Engineer: The target is the sulfurtransferase complex subunit TusD, from Gammaproteobacteria.

Target sequence: MRFALLVTAAPDQEAAFLAWRFADAALAEGHEIVRVFFAGAGVAHGNLLSTPPRDETPLTARWQRLQEEHDIELVVCVAAALRRGVVDDLNARSWELPAANLAVGFLISGLGQLAEAQLEADRLVTFPG

Starting minibinder: SPISEEVVSIKKKKIKGDDKNIAKEFILKDDNGKKSTMYLIIDKETKDATLDEDDSSKYEDIQ

Predicted structure:
Amino acid sequence: MRFALLVTAAPDQEAAFLAWRFADAALAEGHEIVRVFFAGAGVAHGNLLSTPPRDETPLTARWQRLQEEHDIELVVCVAAALRRGVVDDLNARSWELPAANLAVGFLISGLGQLAEAQLEADRLVTFPG
Amino acid sequence: SPISEEVVSIKKKKIKGDDKNIAKEFILKDDNGKKSTMYLIIDKETKDATLDEDDSSKYEDIQ
């Protein structure tokens, strides 16, 4: 089965951790993850500076591992990212910001990527925050 | 176009005859309000996970 995921839960919420476990399990069962979209508070998953307390799971790193292992697309919504201070090199330059903080393996893009995933996926599963 | 669903409930469940794993029951709701169930089976020691989509008979409530 082909899944698309929409994660609006922040990285410190249980729903966000379970979204990652869902993706990991689905890939292990031989399903496909077309794309994972991070929107709303979920854009923090793409922030390389997201550092939970030592007893919490670093979800940014867990998603990076899945991207490396399965070549899945991790897409952060551009409007929500910019509002929440998640920027790539291009946007940092364009907005004259002192640094970019997008984690390796994540892409910033607009709603067109979500619309494309909807055409390719069998199911869109939303993990709300 | 895909079936669009939102996770509206997450519950921990026991797995009948299996003490090595726990289950997380996901209740999903589609745009028409129709609900479906999926299970995430997690090994207690390794934390490895598998997906079980439609066999609720394997699971029971935690007292």

Analyst: Every structure and effect on binding here is computed rather than measured.

Engineer: What is the expected affinity change for E to D at position 5, F to Y at 26 and S to P at 36 in the binder?

Analyst: A decrease, with no reliable bound structure. In the template, our best design so far, E5 pairs its backbone with target L124 and T126 and forms a salt bridge with R123, while F26 rests against target L18, F22 and F127. Proline may disrupt the third strand, but no mutation is isolated.

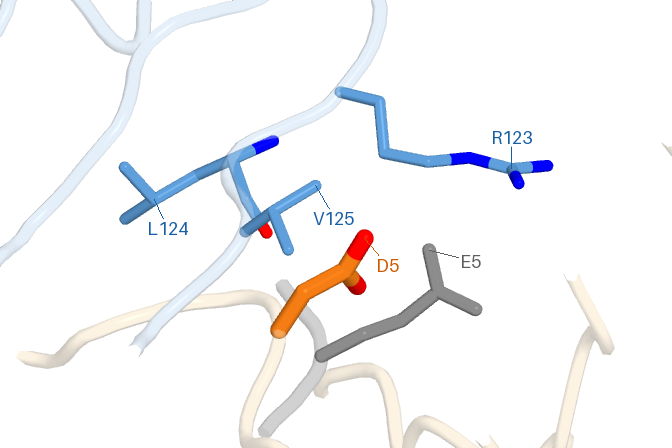
E to D at position 5 beside target R123, L124 and V125, with the old side chain gray, the new one orange and the target blue. Each close-up shows one of several predicted models, with close polar atoms joined by dashes; the discussion ignores those that don't recur across predictions.

Engineer: Should E to Q at position 5, L to I at 28 and K to F at 47 bind worse than the template?

Analyst: Yes, the prediction is worse, again without a dependable pose. Glutamine removes the charge facing target R123. Binder L28 only grazed the target, and K47 made a backbone hydrogen bond to target R21. The cause is unclear.

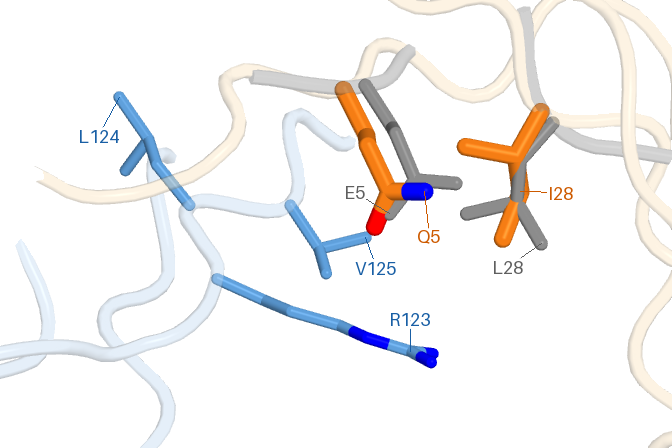
E to Q at position 5 and L to I at 28, with target R123, L124 and V125.

Engineer: Hypothetically, would I to S at position 10, T to R at 50 and E to K at 53 make binding worse or better?

Analyst: Neither, as modelled. Binder S10 loosens contact with target L18, but K24 now leans on it, perhaps compensating. Binder R50 meets target E29 as threonine did, K53 has no lasting contact, and L51 loses its hydrogen bond to E29. The template stays.

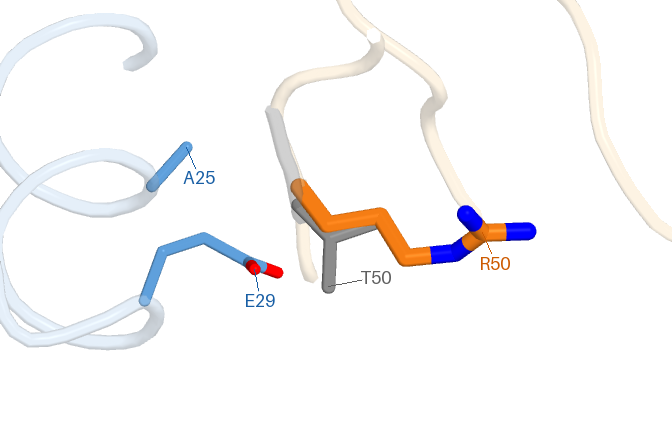
T to R at position 50, with target A25 and E29.

Engineer: Would you keep or drop V to I at position 7?

Analyst: Either way; predicted binding holds, so the template retains valine. Isoleucine preserves the first strand's backbone bond to target T126 and contact with F127. It also reaches V125, to no evident benefit.

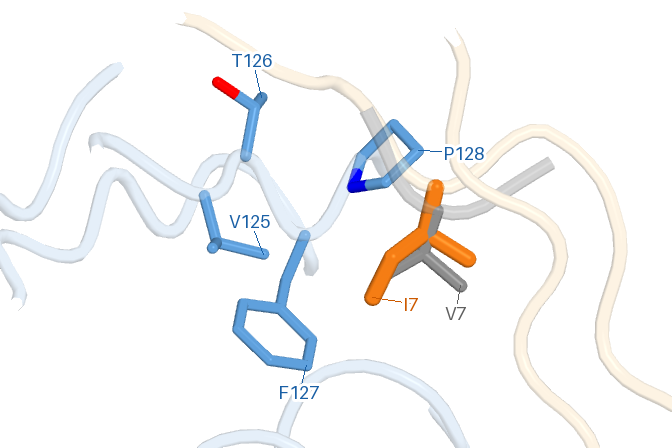
V to I at position 7, with target V125 through P128.

Engineer: Would P to Y at position 2, I to E at 3 and L to F at 51 hurt the binder's grip?

Analyst: Yes, it is predicted to weaken, and the pose becomes uncertain. Binder P2 sat against target Q118, D122 and R123, I3 paired with D122 and L124, and L51 lay on F22 and A26. The larger rings may crowd these sites, or glutamate may repel D122.

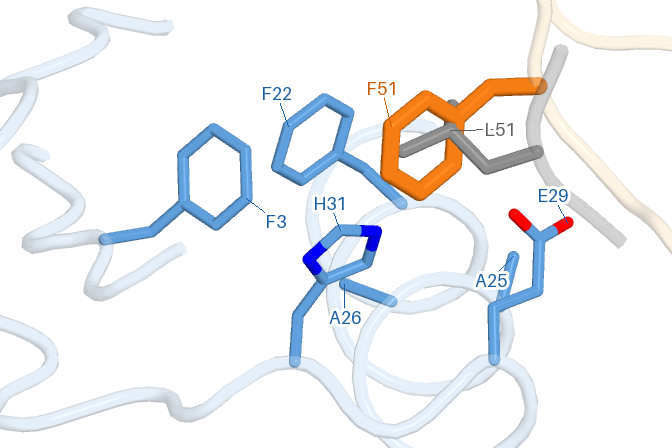
L to F at position 51, with target residues including F22, A26 and E29.

Engineer: How does binding shift, if at all, with K to A at position 24?

Analyst: Downward in the prediction, leaving no trustworthy pose. Binder K24, on the second strand, formed a salt bridge with E14 on a target helix. Alanine has neither the charge nor the reach, and since it is the only mutation, that pairing probably matters.

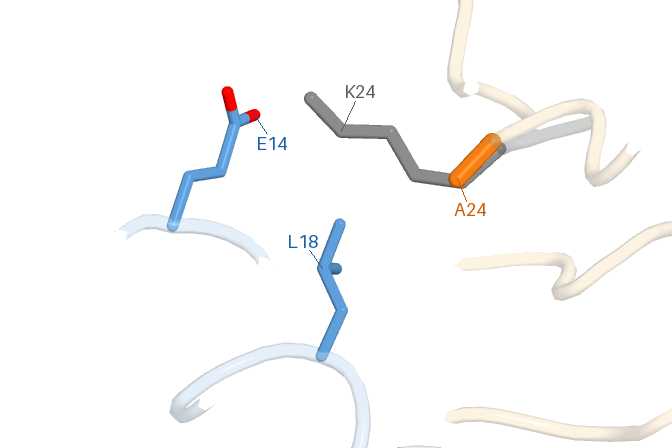
K to A at position 24, with target E14 and L18.

Engineer: What affinity change is expected from F to I at position 26?

Analyst: None to speak of, so the template stands. Isoleucine retains target L18 but gives up F22 and F127, while binder I10 picks up target E14. The aromatic ring appears dispensable.

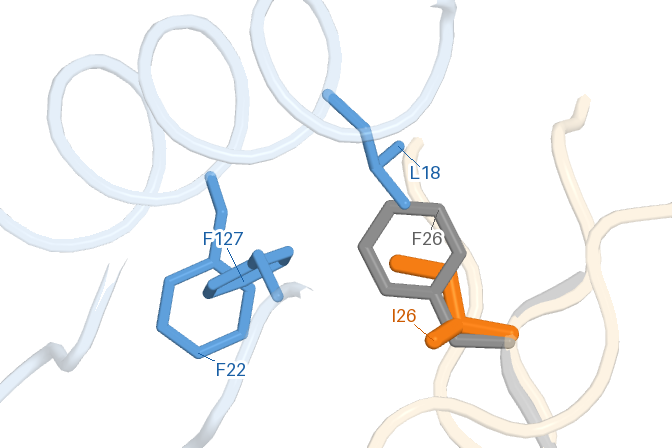
F to I at position 26, with target L18, F22 and F127.

Engineer: Should P to A at position 2, S to N at 4 and E to L at 5 bind worse?

Analyst: No, it should bind far better, and it becomes the template. Binder A2 gains backbone hydrogen bonds with target Q118 and A121, plausibly helped by the amide hydrogen that proline lacks. Binder N4 adds a hydrogen bond to Q118, where serine only brushed L124. Binder L5 keeps the strand pairing and lies against target R123, so that salt bridge seems inessential. Binder F26 loses target F22. No single mutation can take the credit.

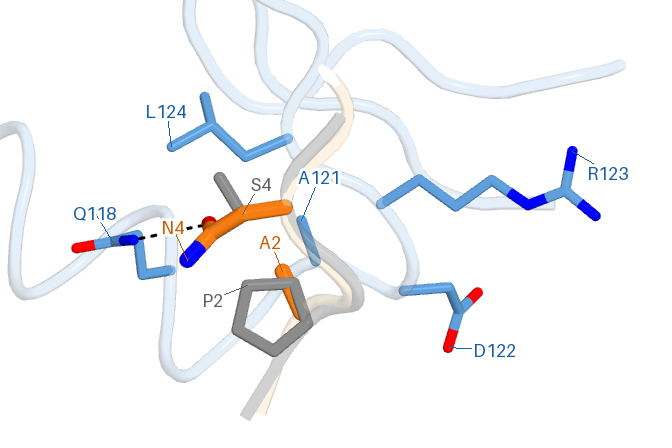
P to A at position 2 and S to N at 4, with target Q118 and A121 through L124.

Engineer: Would S to G at position 1, E to K at 6 and I to V at 10 make binding worse or better?

Analyst: Worse, by prediction. Position 1 remains marginal, and binder K6 adds target P128 to its T126 contact. The shorter V10 keeps target L18 but loses A15, and binder L51 loses its bond to E29. Similar losses were tolerated in the trial with serine at 10, so the contacts don't settle why.

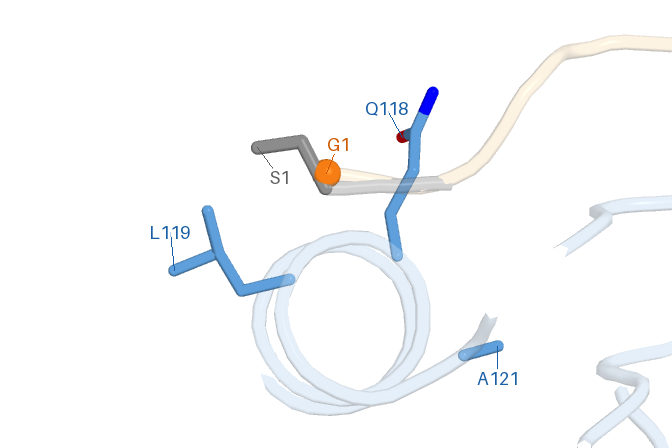
S to G at position 1, with target Q118, L119 and A121.

Engineer: Would you keep or drop T to S at position 50?

Analyst: Either way; modelled binding doesn't shift, and threonine stays. Both side chains only skim target A25 and E29. Binder L40 loses contact with target F22 without apparent cost.

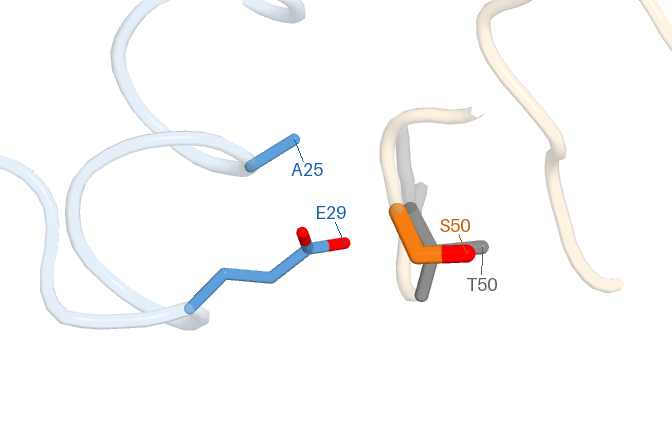
T to S at position 50, with target A25 and E29.

Engineer: Would F to L at position 26 hurt the grip?

Analyst: No, it is predicted to improve it, giving a new template. Leucine makes only faint contact with target L18 and F127, where phenylalanine pressed on both. However, binder L40 gains target L18, and binder I3 gains R123. Less bulk may let the sheet settle, although isoleucine's neutral result on the earlier template suggests shape or context matters too.

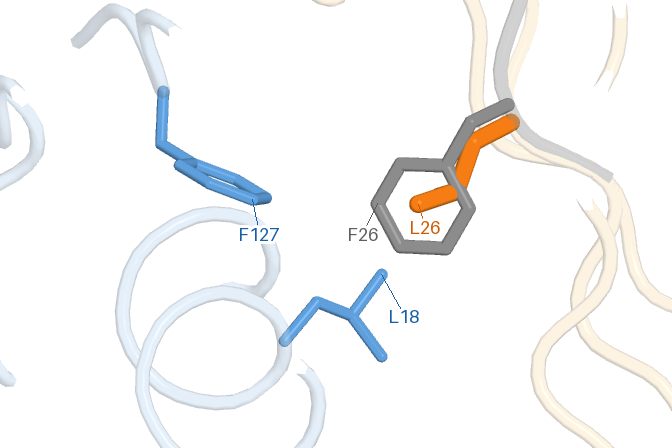
F to L at position 26, with target L18 and F127.

Engineer: How does binding shift with E to I at position 6, L to N at 28 and L to V at 51?

Analyst: Sharply downward, as computed. Binder I6 keeps target T126 but loses P128, and N28 loses a slight touch on V125. Binder V51 keeps its backbone bond to E29 but no longer reaches target F22, A25 or A26. That lost nonpolar contact is a plausible cause, though it isn't isolated.

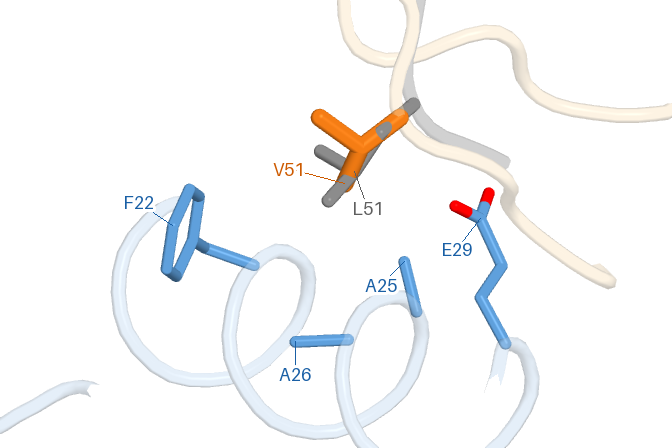
L to V at position 51, with target F22, A25, A26 and E29.

Engineer: What is the expected affinity change for A to I at position 2?

Analyst: A decrease. Isoleucine touches the same target residues, but the backbone bonds with Q118 and A121 disappear, as does binder N4's bond to Q118. The branched side chain probably holds the backbone too far away.

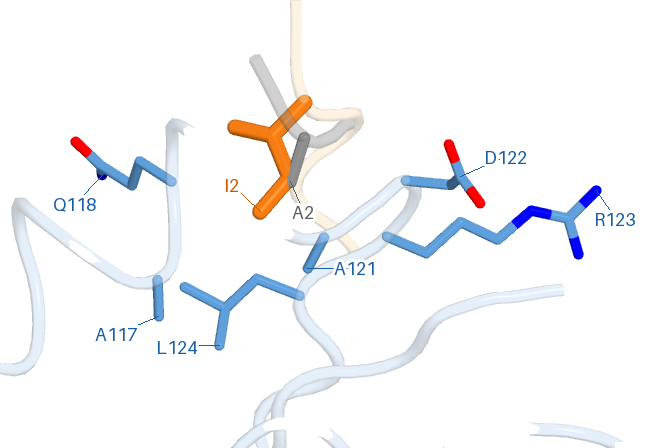
A to I at position 2, with target residues including Q118, A121 and L124.

Engineer: Should E to V at position 6, D to N at 43 and A to S at 49 bind worse?

Analyst: No, it should bind better, and all three enter the template. Binder S49, on the fourth strand, hydrogen-bonds to target R21, which alanine scarcely met. Binder V6 keeps target T126 and P128, and valine generally suits strands. Position 43 stays off the interface. The new bond may help, but the contributions can't be separated.

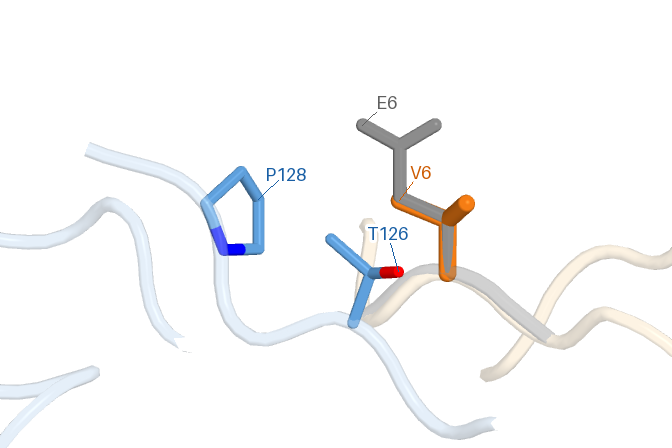
E to V at position 6, with target T126 and P128.

Engineer: Would V to A at position 7, L to Q at 40 and K to V at 47 make binding worse or better?

Analyst: Far worse in the prediction, with no credible pose. Binder V7 covered target F127, L40 lay across L18, R21 and F22, and K47 bonded to R21. Shrinking one hydrophobic side chain and making another polar could undermine the interface, though any of the three may be responsible.

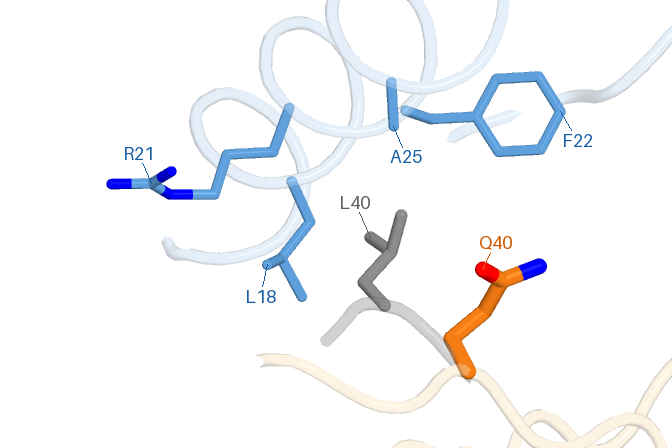
L to Q at position 40, laid onto the earlier design's pose, with target L18, R21, F22 and A25.

Engineer: Would you keep or drop I to V at position 15, T to S at 50 and I to V at 62?

Analyst: Either way; predicted binding is about level, so none is carried forward. Loop positions 15 and 62 make no persistent target contact, and 50 stays peripheral.

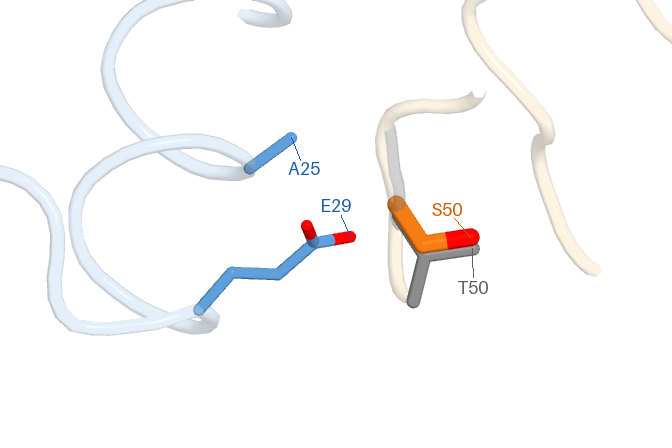
T to S at position 50, beside target A25 and E29.

Engineer: Would T to S at position 50 alone hurt this template's grip?

Analyst: No, it should hold steady, and the template is unchanged. Contact with target A25 and E29 is minimal with or without threonine's methyl group.

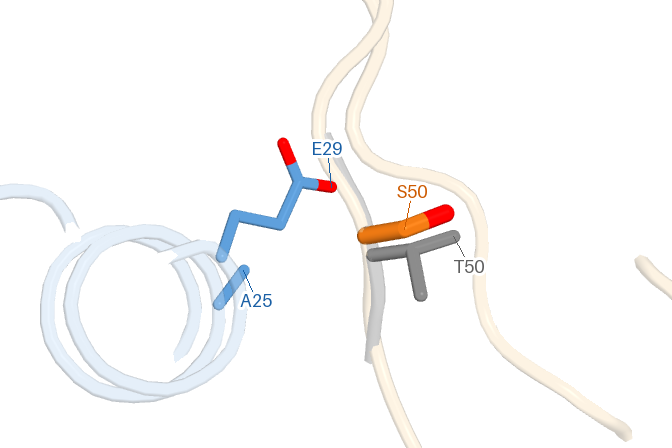
T to S at position 50, near target A25 and E29.

Engineer: How does binding shift with K to E at position 12, I to T at 27 and I to V at 62?

Analyst: It doesn't shift appreciably in the model, so none is adopted. These positions have no sustained target contact before or after, which probably explains why even a charge reversal is tolerated.

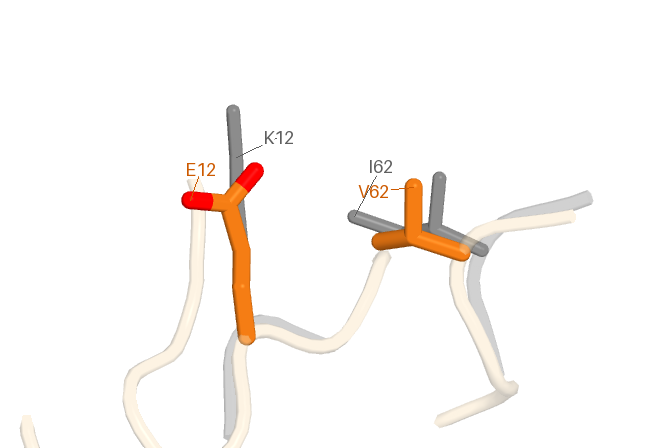
K to E at position 12 and I to V at 62, with no target residue close enough to draw.

Engineer: Which design is best overall?

Analyst: The template carrying A2, N4, L5, V6, L26, N43 and S49. It is predicted to bind far better than the start, with a confidently modelled interface.

Final sequence: SAINLVVVSIKKKKIKGDDKNIAKELILKDDNGKKSTMYLIINKETKDSTLDEDDSSKYEDIQ

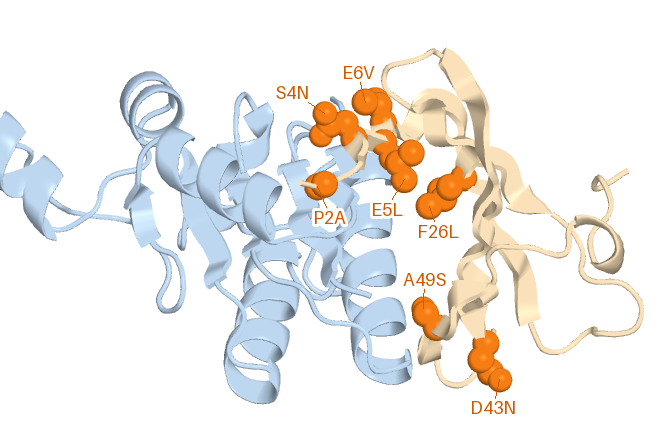
The final complex, with the target pale blue, the binder pale orange and side chains that differ from the start as orange spheres.

Engineer: What does this target want from a binder?

Analyst: The predictions favor a strand that pairs with the target's exposed backbone, joining binder positions 3, 5 and 7 to target D122, L124 and T126. Near target Q118, they favor small alanine at binder position 2 and a hydrogen-bonding asparagine at 4. Nonpolar side chains fit at 5 and 6, and valine or isoleucine at 7.

Against the target helix bearing L18 and F22, they favor aliphatic side chains: I10, M38, L40 and L51, with leucine over phenylalanine at 26. Polar partners complete the site, with binder K24 facing target E14, and binder S49 and K47 bonding to R21.

The clearest things to avoid are losing K24 and adding bulk at position 2. A polar residue at 40 and resizing 51 also look risky, though both appear only alongside other mutations.